# Side-chain swaps in a minibinder against poly [ADP-ribose] polymerase

The target was poly [ADP-ribose] polymerase from Gnathostomata, possibly a single domain of it.

Target sequence: MQYEWAEDDFDLPAGLSRLGHDEPVSGRKYVMYHGTTRQNAEAILTSGFRQSADGMLGRGVYLSRDLKKASCYPIGHPESDRAVIKVSVDVGKVIAINRQNHPYQKTWHDLGYDTAWVPPNCGMVRSGLEEDCVWDPDRIQIINIINPRPAHAYGYK

Starting minibinder sequence: QIERVYKLRDLRDENGEPQVIAERNYQIPGDIDVEALKEYLDKVIEKLKEEGLPVAIKIKLKYFNEKIEEKIEEIIEFLIEKGVAEIVIIQ

All structures and binding outcomes described here were computational predictions, and none was measured experimentally.

## p.Pro29Trp/p.Glu86Gln

The predicted effect of p.Pro29Trp/p.Glu86Gln was a probable impairment of binding, and the starting design was kept. In a binder loop, Pro29 had rested on target Gly15, whereas Trp29 hydrogen-bonded to Gly15 and Ser17. In strand 4, neutral Gln86 gave up the salt bridge from Glu86 to target Arg28. Binder Ile21 also lost its packing on Arg28, and Glu23 and Asn25 lost hydrogen bonds to the target. These losses may have outweighed the new bonds, but neither swap could be blamed individually.

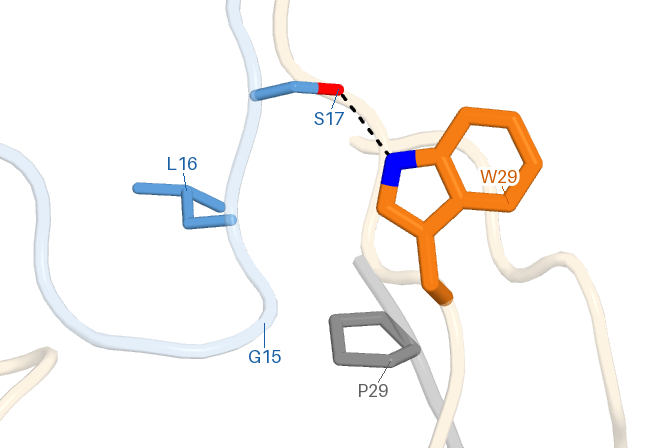
The p.Pro29Trp swap beside target Gly15, Leu16 and Ser17, with the old side chain gray, the new one orange and target residues blue. The close-ups each come from a single predicted structure, whose polar contacts are dashed; the text goes by what most predictions agree on, which may be fewer bonds.

## p.Arg24Met

The takeaway for p.Arg24Met was that modelled binding held steady, and the swap was not retained. Arg24, in binder strand 2, had formed a salt bridge with target Asp8 while lying near the like charge of target Arg18. Methionine made no lasting contact, although binder Tyr40 gained a hydrogen bond to Arg18. Removing an attraction and a repulsion together may have left the balance unchanged.

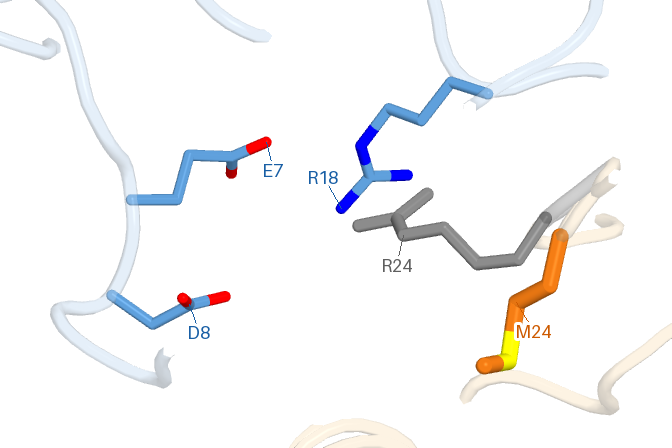
The p.Arg24Met swap with target Glu7, Asp8 and Arg18.

## p.Asn25Glu

The p.Asn25Glu swap seemed to diminish predicted affinity and was discarded. Asn25, in strand 2, had paired with the backbone of target Leu19, packed against that residue and hydrogen-bonded to the Gly20 backbone. Glutamate preserved only the backbone pairing and brought a negative charge close to target Asp22. The site probably suited a neutral amide, which can donate a hydrogen bond without repelling the nearby acid.

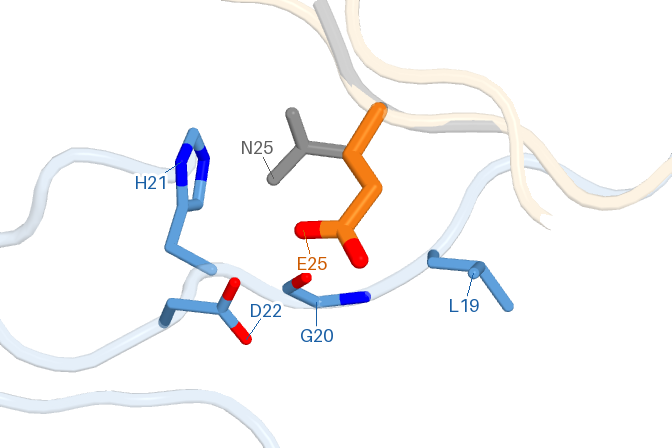
The p.Asn25Glu swap with target Leu19, Gly20, His21 and Asp22.

## p.Pro18Asp

With p.Pro18Asp engineered in, the binder was expected to be a looser partner, so proline stayed. The ring of Pro18, in a binder loop, had lain against target Lys29. Aspartate replaced this packing with a hydrogen bond from its backbone to Lys29, but formed no salt bridge. The nonpolar contact, or the rigidity that proline gives a loop, was presumably worth more.

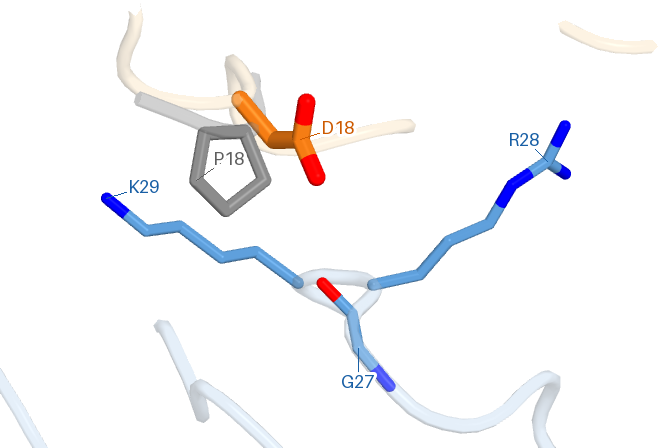
The p.Pro18Asp swap with target Gly27, Arg28 and Lys29.

## p.Leu11Phe/p.Gln19Thr

The p.Leu11Phe/p.Gln19Thr variant left the computed hold on the target much as it was, and neither loop swap was kept. Leu11 had only grazed target Arg28, while the larger phenylalanine packed against it. Threonine, like Gln19, remained at the fringe of target Lys29. The added packing brought no evident benefit in this pairing.

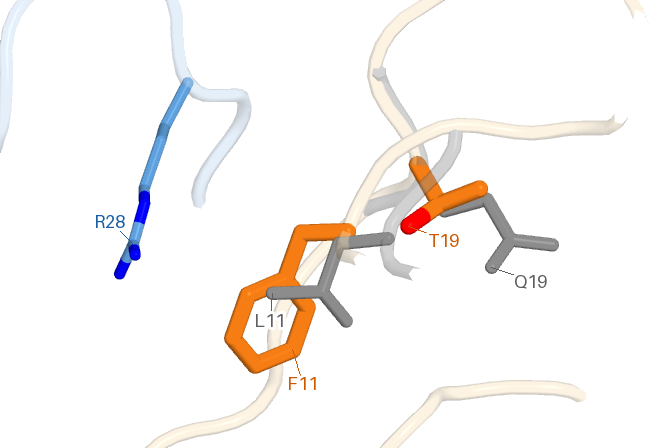
The p.Leu11Phe/p.Gln19Thr variant with target Arg28.

## p.Ile21Asp

For p.Ile21Asp, the prediction was a probable impairment, and the starting design remained the best design so far. Ile21, in strand 2, had packed on target Arg28 and paired with the backbone of Lys29. Aspartate did neither, merely brushing target Lys29, Tyr30 and Val31, and binder Glu23 lost its packing on Tyr30. Isoleucine favors strand geometry far more than aspartate does, so the swap may have loosened the pairing between the two proteins.

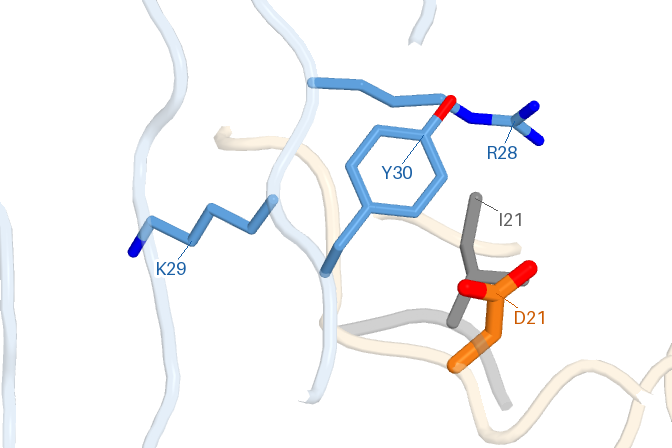
The p.Ile21Asp swap with target Arg28, Lys29 and Tyr30.

## p.Pro54Ala

The takeaway for p.Pro54Ala was that modelled binding improved, and this variant became the best design so far. Neither proline nor alanine at this strand 3 position made steady contact with the target. Elsewhere, binder Ile21 gained packing on target Tyr30, and binder Arg24 gained a salt bridge to target Glu7. The effect was presumably indirect: alanine restores the backbone NH that proline lacks, which may have let the binder's sheet settle differently.

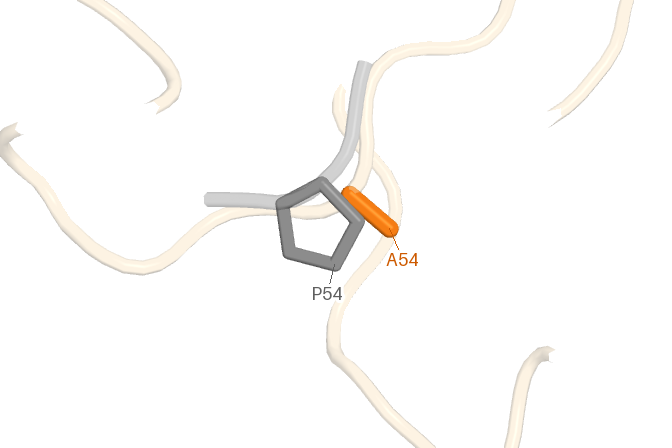
The p.Pro54Ala swap, with no target residue near enough to be drawn.

## p.Ile28Leu/p.Lys58Met

Added to the Ala54 design, p.Ile28Leu/p.Lys58Met seemed to leave predicted affinity intact and was not carried forward. In strand 2, leucine packed on target Leu16 as Ile28 had. In strand 3, methionine lost the salt bridge from Lys58 to target Asp22 and only skimmed Leu19. Binder Leu11 and Pro29 gained packing on target Arg28 and Leu16, respectively, which may have offset that loss.

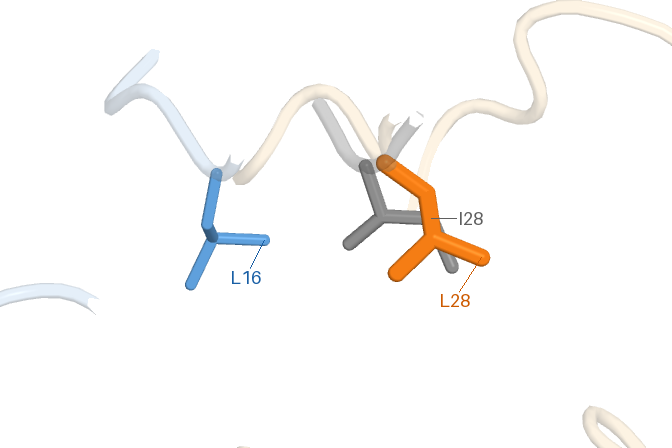
The p.Ile28Leu swap with target Leu16.

## p.Pro29Ser/p.Ile57Pro

A binder carrying p.Pro29Ser/p.Ile57Pro was expected to be an essentially unchanged partner, and both swaps were dropped. Serine exchanged the packing of Pro29 on target Gly15 for hydrogen bonds to the Gly15 backbone. Position 57, in strand 3, had no steady target contact with either residue. Binder Ile32 gained packing on target Leu16, while binder Arg24 lost its bridge to Glu7. As with the Trp29 variant, new hydrogen bonds from this loop did not yield a better design, although a second swap complicated both comparisons.

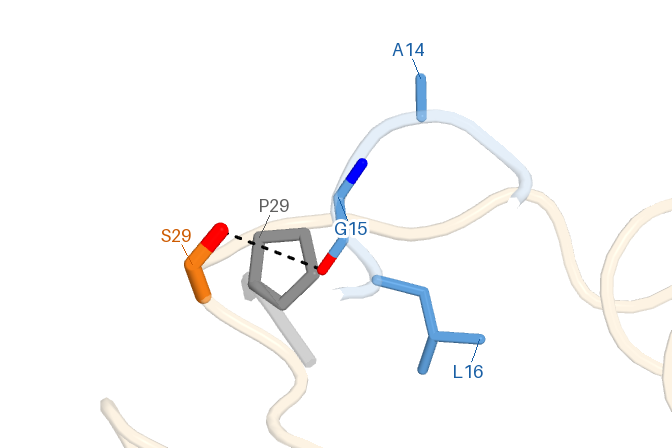
The p.Pro29Ser swap with target Ala14, Gly15 and Leu16.

## p.Gln19Leu/p.Arg24Lys

The p.Gln19Leu/p.Arg24Lys variant tightened the computed hold on the target and became the best design so far, with Ala54 retained. Binder Leu19, like glutamine, scarcely reached target Lys29. Arg24 had bridged target Glu7 and Asp8 while lying near Arg18, whereas lysine kept the Glu7 bridge alone and avoided the like charge. Binder Tyr40 gained a hydrogen bond to Arg18 and binder Lys47 packed on Asp8, although some packing on target Tyr30 and Val31 was lost.

Methionine at position 24 had also removed the repulsion, but without a salt bridge or a predicted gain. Keeping the attraction while shedding the repulsion was therefore a plausible explanation, although the lysine swap was never tested alone.

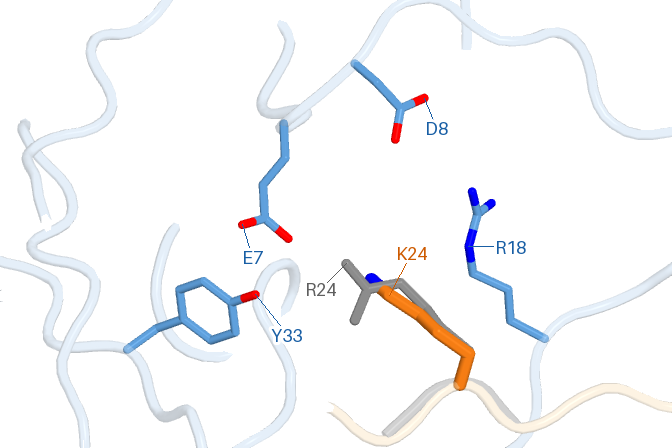
The p.Arg24Lys swap with target Glu7, Asp8, Arg18 and Tyr33.

## p.Gln27Ser/p.Ile32Val

The predicted effect of p.Gln27Ser/p.Ile32Val was probably a wash, and the best design so far stood. In strand 2, serine preserved both the backbone pairing of Gln27 with target Ser17 and its packing on target Leu19. Loop residue 32 stayed peripheral, moving from the edge of target Pro13 and Ala14 to that of Leu16. Binder strand 2 gained contacts elsewhere while helix 1 lost some, perhaps in rough balance.

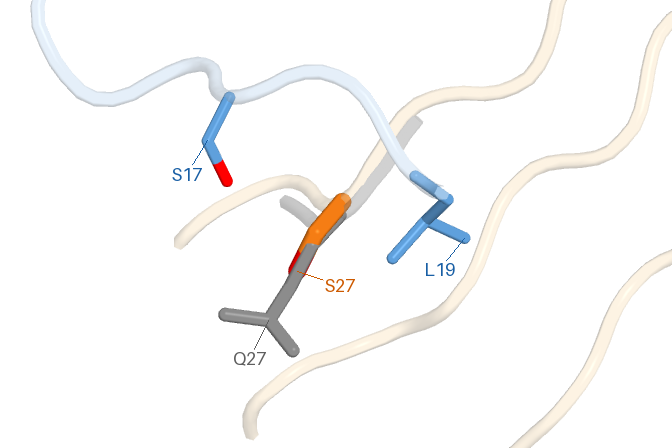
The p.Gln27Ser swap with target Ser17 and Leu19.

## p.Val44Ile

The takeaway for p.Val44Ile was that modelled binding held steady, so valine stayed. Both branched, nonpolar side chains packed from helix 1 onto target Phe10. With isoleucine present, binder Lys47 lost its own packing on that ring, suggesting that the extra bulk only redistributed contact.

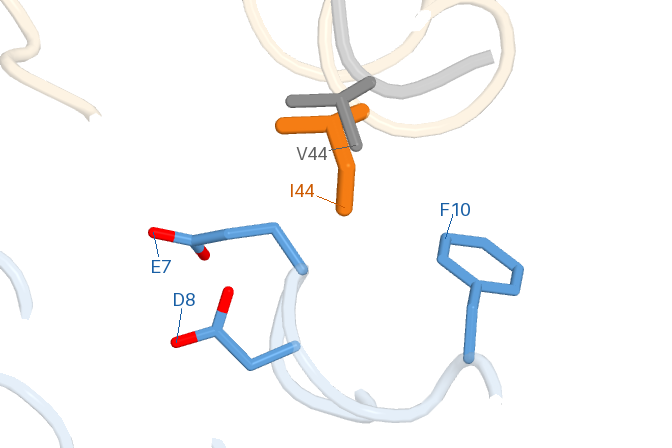
The p.Val44Ile swap with target Glu7, Asp8 and Phe10.

## p.Leu19Val

The p.Leu19Val swap seemed to leave predicted affinity intact and was not adopted. Valine, like leucine, made only glancing contact with target Lys29. Shortening a nonpolar side chain at this marginal loop position presumably cost little because it had covered little of the target.

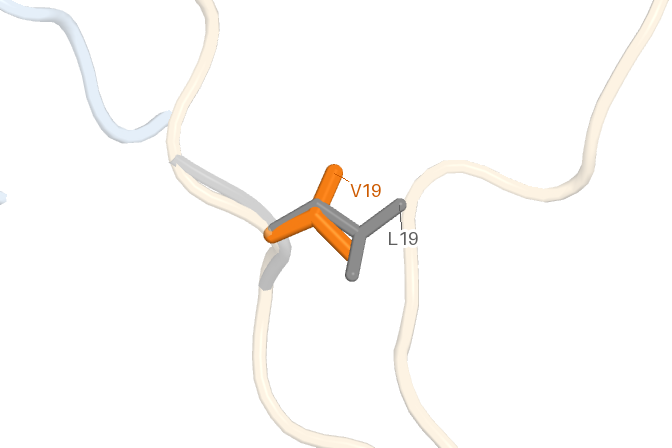
The p.Leu19Val swap, with no target residue close enough to be shown.

## p.Gln27Lys/p.Lys43Asn

With p.Gln27Lys/p.Lys43Asn introduced, the target was expected to find the binder an unchanged partner, and the variant was set aside. Lys27 kept the backbone pairing with target Ser17 and the packing on target Leu19, as glutamine and serine had, suggesting that the backbone mattered most here. In helix 1, the shorter Asn43 lost the packing that lysine had made on target Phe10. Binder Tyr40 and Lys47 also lost contacts, while Ala22 gained packing on target Val31. The contacts did not readily explain why these losses were tolerated.

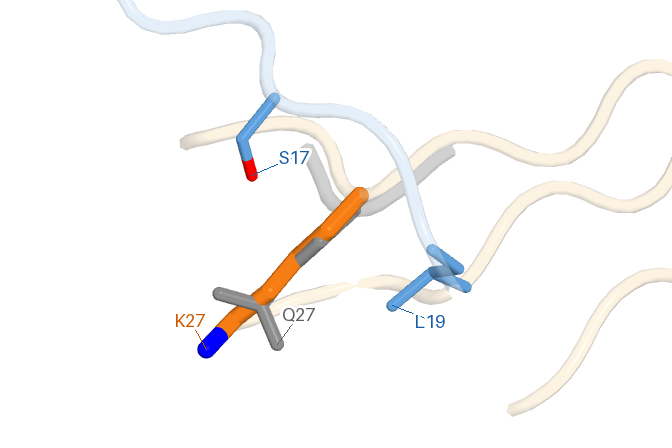
The p.Gln27Lys swap with target Ser17 and Leu19.

## p.Leu19Glu

The p.Leu19Glu swap left the computed hold about where it was, and leucine was kept. Despite its complementary charge, glutamate stayed at the margin of target Lys29 and formed no salt bridge. Tolerance of both valine and glutamate at binder position 19 pointed toward Lys24 as the likelier source of the earlier gain, without proving it.

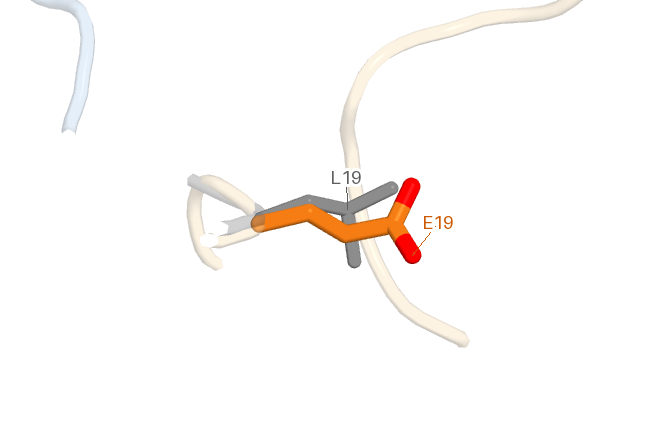
The p.Leu19Glu swap, with no target residue within drawing range.

## Final design: p.Gln19Leu/p.Arg24Lys/p.Pro54Ala

The best design overall carried these three swaps. It was predicted to bind far better than the starting design, and its interface was modelled with confidence.

Final minibinder sequence: QIERVYKLRDLRDENGEPLVIAEKNYQIPGDIDVEALKEYLDKVIEKLKEEGLAVAIKIKLKYFNEKIEEKIEEIIEFLIEKGVAEIVIIQ

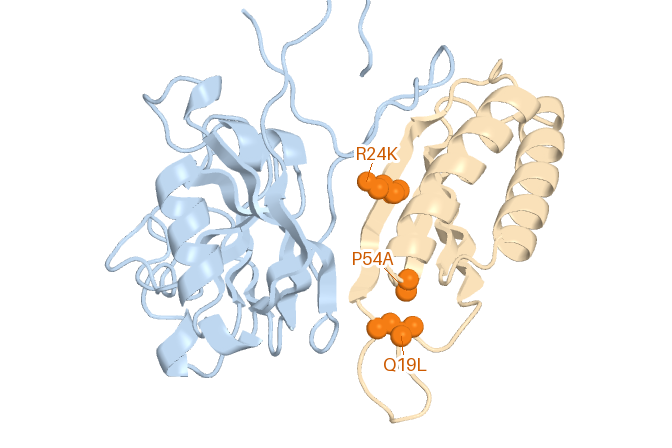
The final complex, with the target pale blue, the binder pale orange and the side chains that differ from the start shown as orange spheres.

## What the predictions favored against this target

The predictions favored a binder whose strand 2 paired with the target backbone, through Ile21 at target Lys29 and Val31, Asn25 at Leu19, and Gln27 at Ser17. They preferred a nonpolar, strand-forming residue at position 21, a neutral amide at 25 and proline at 18. An acid at any of these three weakened modelled binding. Lysine at 24 appeared to suit target Glu7 while avoiding Arg18, and alanine was preferred to proline at 54, away from the interface.

Nonpolar packing supported this pairing in the final model. Binder Tyr26, Ile28 and Leu37 lay on target Leu16, Val44 lay on Phe10, and Tyr40 reached both. Binder Glu23, Glu51, Lys58 and Glu86 formed salt bridges with target Arg65, Lys86, Asp22 and Arg28, respectively. None of these bridges was tested alone, but the variant lacking Lys58 held steady, whereas the one lacking Glu86 fared worse. Positions 19 and 27 tolerated varied side chains, and extra bulk at 11 or 44 brought no predicted benefit.